The starting design is an antibody Fv that sits against the loops of a bacterial response regulator and reaches onto neighboring helices.

Target sequence: MKKILIIEDEETISSMYKAGLEDEGHQIIVAKDGEEGFIKAKEGKPDLILLDIILPKIDGFGVLKKLKEDATTKGIMVVMLTNLGQEDDKGKAKKIGAIDYWVKADYTPSEVSKKIGKLLS

Starting design: VH: EVQLVESGAEVKKPGSSVKVSCKASGYTFNDYAIHWVRQAPGQGLEWMGGILPFIDATYYAQKFQGRVTITADESTSTAYMELSSLRSEDTAVYYCARATDGDNSVMAVWGQGTTVTVSS VL: QSALTQPASVSGSLGQSVTISCTGTSSDGGRLYVVSWYQQHPGKAPNLMIYETTRASGVSNRFSGSKSGNTASLTISGLQAEDEADYYCSSFVKSELIVFGGGTKLTVL

Binder residues are marked HC (heavy chain) or LC (light chain) and numbered sequentially along each chain. The LC loops cover target I54, L55 and P56 and meet an acidic cluster of target E8, D9 and D52. CDR-H3 runs alongside target K57, while CDR-H2 lies against target F61, K65, K92 and I96 on the helices.

All structures and outcomes here are computed, and none comes from a laboratory measurement. Each mutant is made from, and compared with, the best design so far, called the reference.

What does LC F92V, in CDR-L3, do to the starting design?

Prediction: The mutant is predicted to bind far worse. Phenylalanine rests against target I54, L55 and P56, whereas valine leaves no reliably placed complex. A small, branched side chain probably cannot span this hydrophobic stretch of loop.

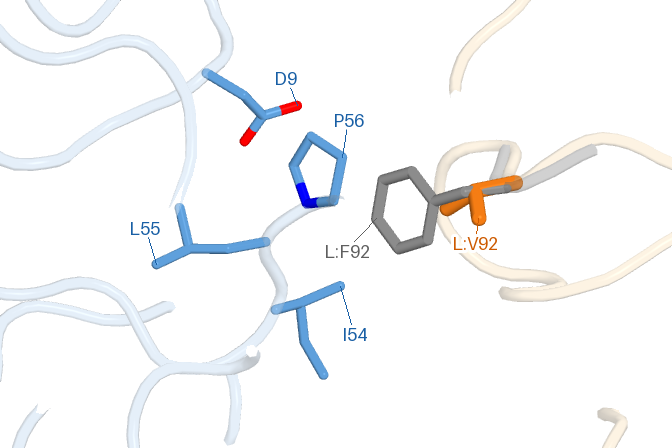
LC F92V is shown with the old side chain in gray, the new one in orange, and target D9, I54, L55 and P56 in blue. In every panel, a dashed line is a polar contact in that particular model; a bond that most other predictions lack is treated as absent in the text.

How does LC Y33W, in CDR-L1, compare with the reference?

Prediction: It is expected to bind worse. Tyrosine hydrogen-bonds to target D9 and leans on target P56. Tryptophan is also aromatic, but its larger ring system may fit less well here; its own contacts are uncertain.

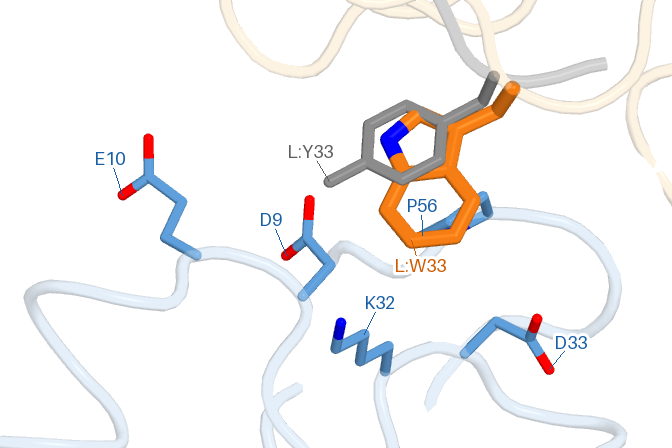
LC Y33W appears beside target D9, E10, K32 and P56.

What happens with LC F92L?

Prediction: Binding is predicted to be far worse. The ring that covers target I54, L55 and P56 is gone, and no dependable arrangement emerges. Leucine reaches farther than valine and is just as nonpolar, which suggests that the broad, flat shape of phenylalanine matters.

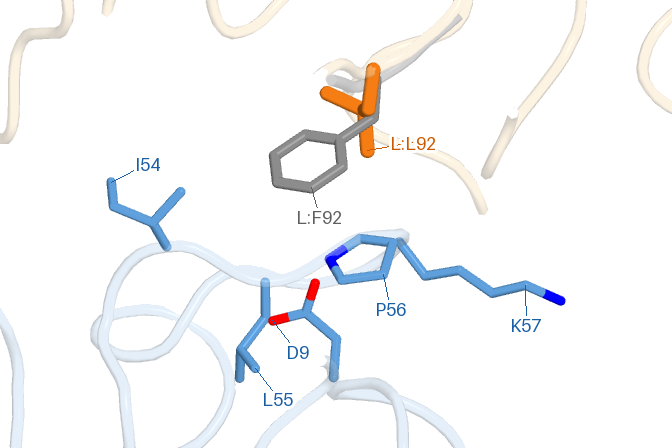
LC F92L is drawn with target D9 and I54 through K57.

How does LC F92I fare?

Prediction: This mutant is also expected to bind far worse, and its position on the target is unresolved. Valine, leucine and isoleucine all fall short of phenylalanine, so hydrophobicity alone seems insufficient against target I54, L55 and P56.

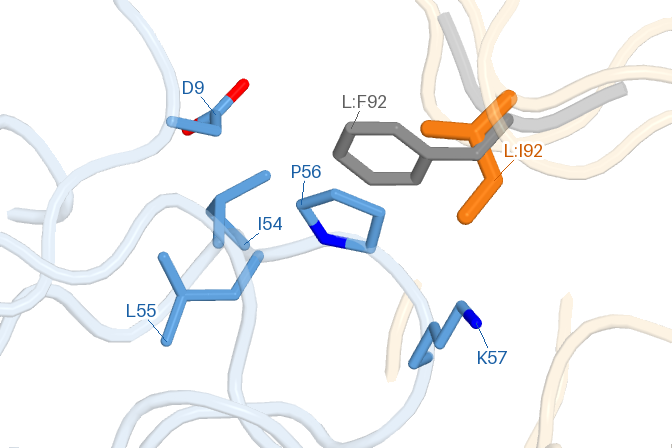
LC F92I is shown near target I54, L55, P56 and K57.

What is the effect of LC Y33D?

Prediction: Far worse binding is predicted, with no trustworthy picture of the interface. Aspartate removes the ring that lies on target P56. It would also put a negative charge near target D9, the tyrosine's hydrogen-bond partner, so repulsion may add to the lost packing.

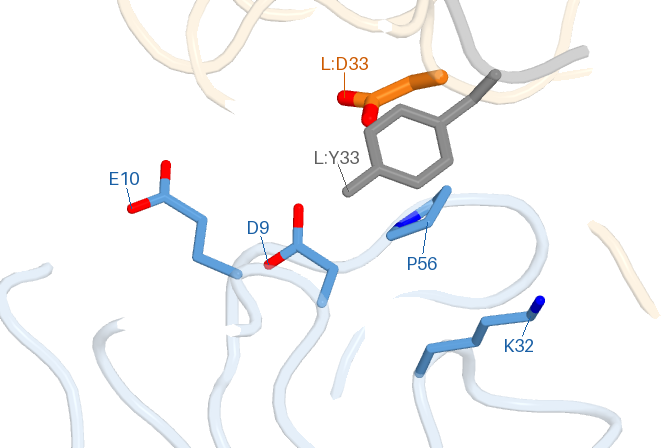
Target D9, E10, K32 and P56 accompany LC Y33D.

Where does LC Y33L stand against the reference?

Prediction: It is predicted to bind far worse. Leucine lacks both the hydroxyl that meets target D9 and the flat face offered to target P56, and its placement is unclear. Since tryptophan costs less than leucine or aspartate, this position appears to prefer an aromatic ring, with tyrosine the best of those tried.

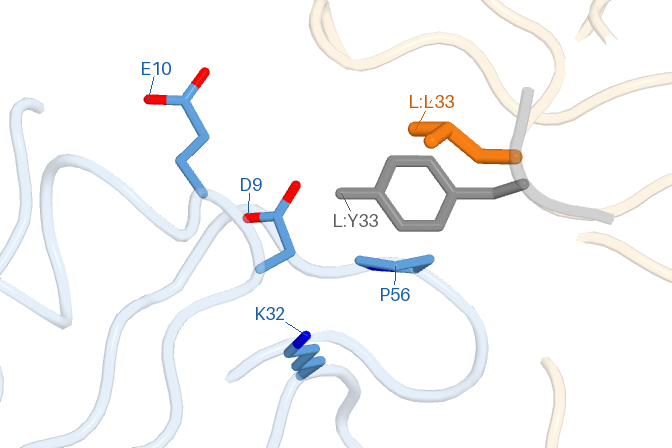
LC Y33L is pictured with target D9, E10, K32 and P56.

What follows from HC D103W, in CDR-H3?

Prediction: The design is expected to bind far worse. Aspartate lies against target K57, where its negative charge plausibly complements the lysine. Tryptophan removes that charge and adds bulk, but without a reliable structure for the mutant the two effects cannot be told apart.

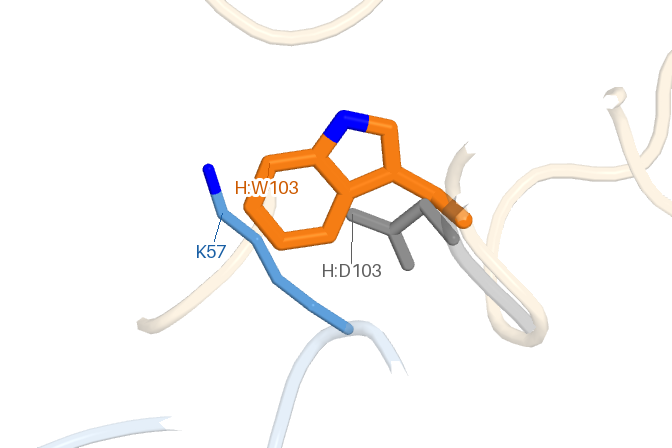
HC D103W is shown with target K57.

How does the design respond to LC L97W, in CDR-L3?

Prediction: Modelled binding becomes far worse. Leucine makes a nonpolar contact with target I54, and with tryptophan the Fv has no well-defined seat. The large indole may be more than this space can hold.

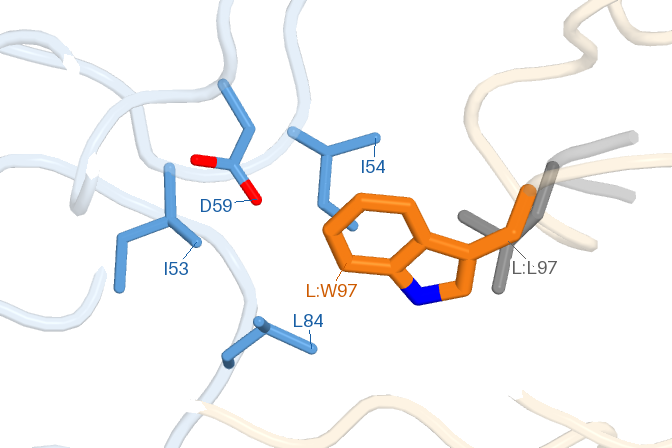
LC L97W appears with target I53, I54, D59 and L84.

What does HC G102D, in CDR-H3, change?

Prediction: The mutant is predicted to bind far worse. Glycine only grazes target K57 and I58, and the mutant's interface is uncertain, so contacts do not explain the result. The loop may need a backbone shape or a tight clearance that glycine allows.

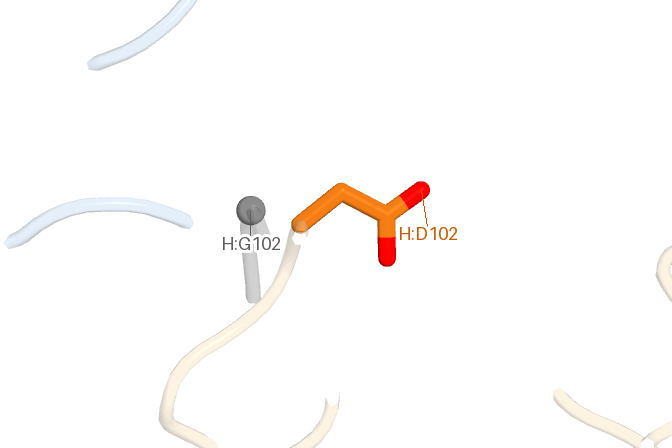
The HC G102D site is shown in close-up.

What comes of HC I55V, in CDR-H2?

Prediction: It is predicted to bind better and becomes the reference. Valine keeps the contacts that isoleucine makes with target K92 and I96, and also touches target F61. A side chain shorter by one carbon may let the loop settle more snugly against the helices.

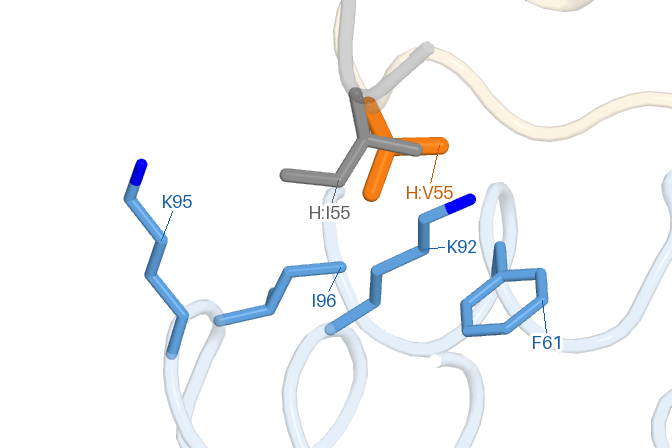
HC I55V is drawn among target F61, K92, K95 and I96.

How does HC A57K, in the same loop, fare?

Prediction: Far better binding is predicted, and the replacement joins HC I55V in the reference. Alanine rests on target F61 alone. Lysine keeps that contact and extends to target D89, lying against it and forming a salt bridge. Its hydrocarbon stem and charged tip seem well matched to an aromatic ring with an acid nearby.

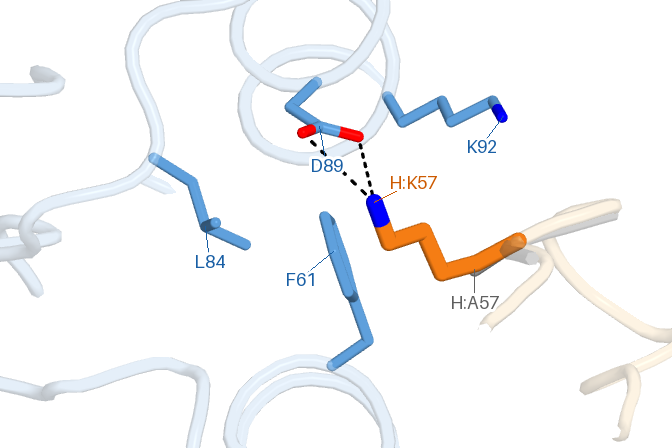
HC A57K is shown with target F61, L84, D89 and K92.

What is the effect of LC L97F?

Prediction: The mutant is expected to bind about as well as the reference, which keeps leucine. Either side chain contacts target I54, and the ring gains no new partner. Taken with LC L97W, this suggests room for a moderately large hydrophobic residue, with a limit on bulk.

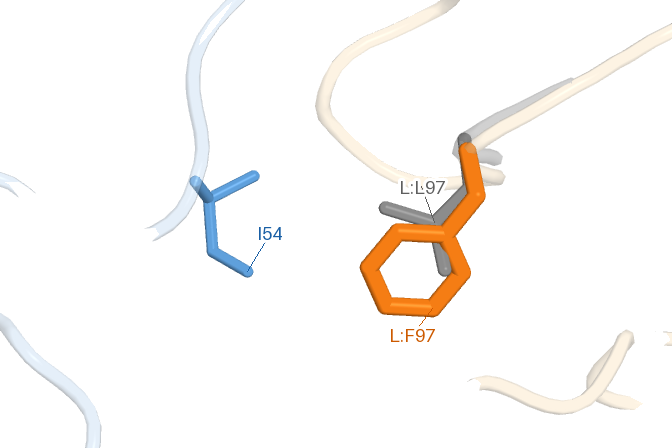
LC L97F appears next to target I54.

What happens with LC K94G, in CDR-L3?

Prediction: Binding is predicted to be far worse. In the current reference, lysine forms salt bridges with target D9 and D52, lies along target D9 and I54, and hydrogen-bonds to the backbone of that isoleucine. Glycine has neither the charge nor the reach, which probably explains why no convincing complex emerges.

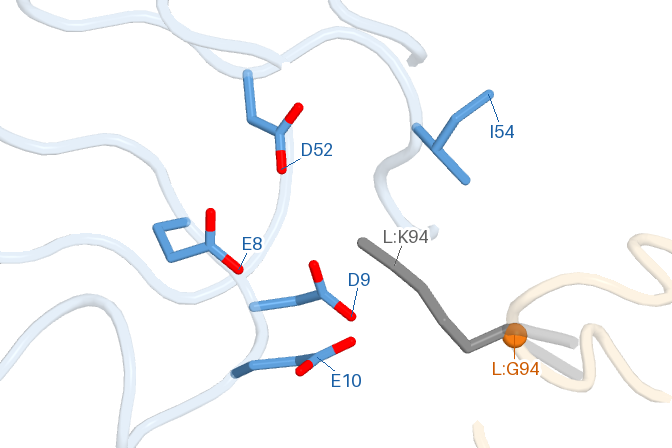
LC K94G is pictured with target E8, D9, E10, D52 and I54.

How does HC N104W, in CDR-H3, compare with the reference?

Prediction: This mutant is expected to bind better and is carried forward. The backbone-to-backbone hydrogen bond with target K57 persists, while tryptophan adds a hydrogen bond to the backbone of target L55 and nestles against target I58 and D59. Elsewhere, HC Y59 loses its contact with target I54, and LC Y33 its hydrogen bond to target D9. The wider grip on the target loop apparently outweighs these losses.

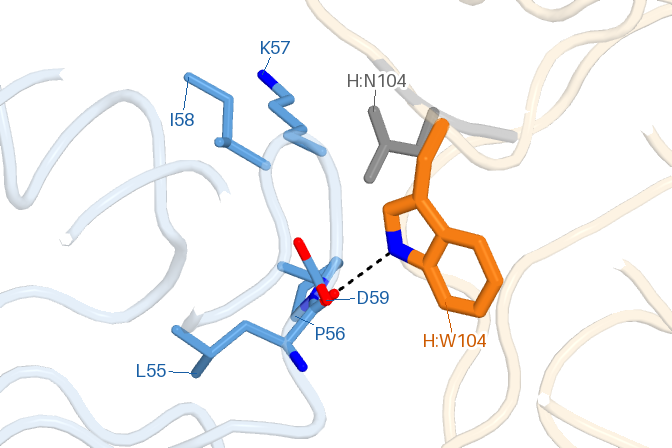
HC N104W is drawn alongside target L55 through D59.

What does HC Y59K, in CDR-H2, do?

Prediction: The design is predicted to bind far worse. In the reference, tyrosine now touches target I53 and hydrogen-bonds to target D59. Lysine could in principle pair with that aspartate, yet it yields no dependable binding geometry. An opposite charge seems a poor substitute for the ring and its hydroxyl.

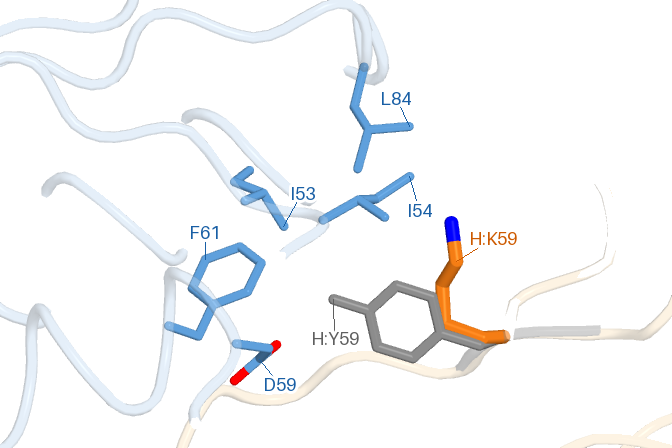
HC Y59K is shown near target I53, I54, D59 and F61.

Where does LC K94M stand against the reference?

Prediction: Far worse binding is expected, and the mutant cannot be placed with any assurance. Lysine here forms salt bridges with target E8, D9 and D52 and a hydrogen bond to the backbone of target I54. Methionine has similar length but no charge. Together with the glycine result, this points to the charged amino group as the essential feature.

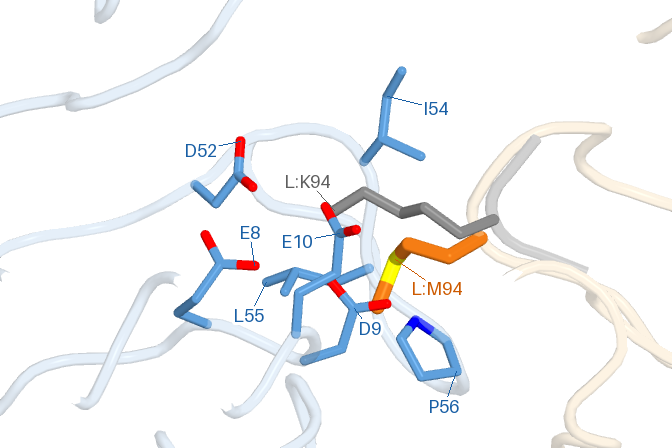
LC K94M appears with target E8, D9, E10, D52 and I54.

How does the design respond to HC Y59P?

Prediction: It is predicted to bind far worse, with its contacts left in doubt. Proline cannot supply the tyrosine's hydrogen bond to target D59, offers less surface to target I53, and may distort the backbone. As with lysine, the likely cost is the loss of a ring that both packs and positions a hydroxyl.

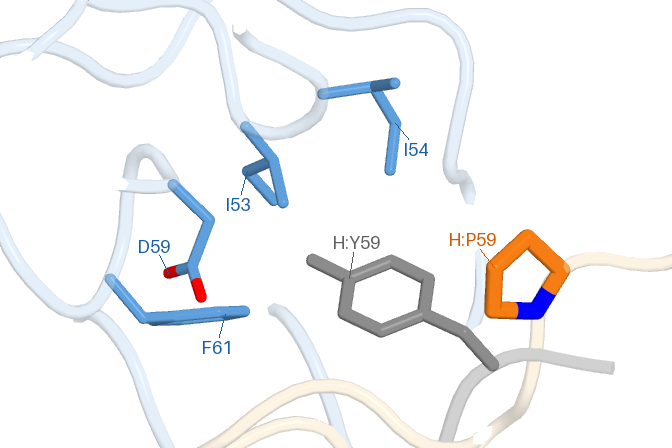
HC Y59P is drawn with target I53, I54, D59 and F61.

The best design overall is HC I55V + HC A57K + HC N104W, with the LC unchanged. It is predicted to bind far better than the starting design, and its interface is modelled with confidence.

Final design: VH: EVQLVESGAEVKKPGSSVKVSCKASGYTFNDYAIHWVRQAPGQGLEWMGGILPFVDKTYYAQKFQGRVTITADESTSTAYMELSSLRSEDTAVYYCARATDGDWSVMAVWGQGTTVTVSS VL: QSALTQPASVSGSLGQSVTISCTGTSSDGGRLYVVSWYQQHPGKAPNLMIYETTRASGVSNRFSGSKSGNTASLTISGLQAEDEADYYCSSFVKSELIVFGGGTKLTVL

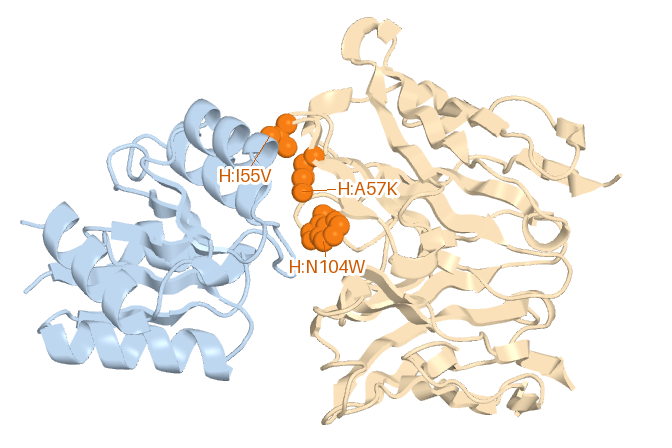
The whole final complex is shown with the target in pale blue, the binder in pale orange, and side chains that differ from the start as orange spheres.

Against this target, the predictions favor a binder that covers the loop from target I53 to D59 with aromatic side chains. These are phenylalanine at LC 92, tyrosine at LC 33 and HC 59, and tryptophan at HC 104, which also hydrogen-bonds to the loop's backbone. Leucine or phenylalanine serves at LC 97.

They also favor lysines that reach the flanking acids: LC K94 for target E8, D9 and D52, and HC K57 for target D89. On the helices, HC F54 and a compact valine at HC 55 supply hydrophobic contact around target F61. Target K57 is met by HC D103 and, in the final design, a salt bridge from LC E52.

The replacements to avoid, by these predictions, are those that remove the ring at LC 33, LC 92 or HC 59, strip the charge from LC 94, or put aspartate in place of HC G102. Bulk and charge appear to help only where the local surface suits them: tryptophan is favored at HC 104 but disfavored at HC 103, LC 33 and LC 97, and lysine is favored at HC 57 but disfavored at HC 59.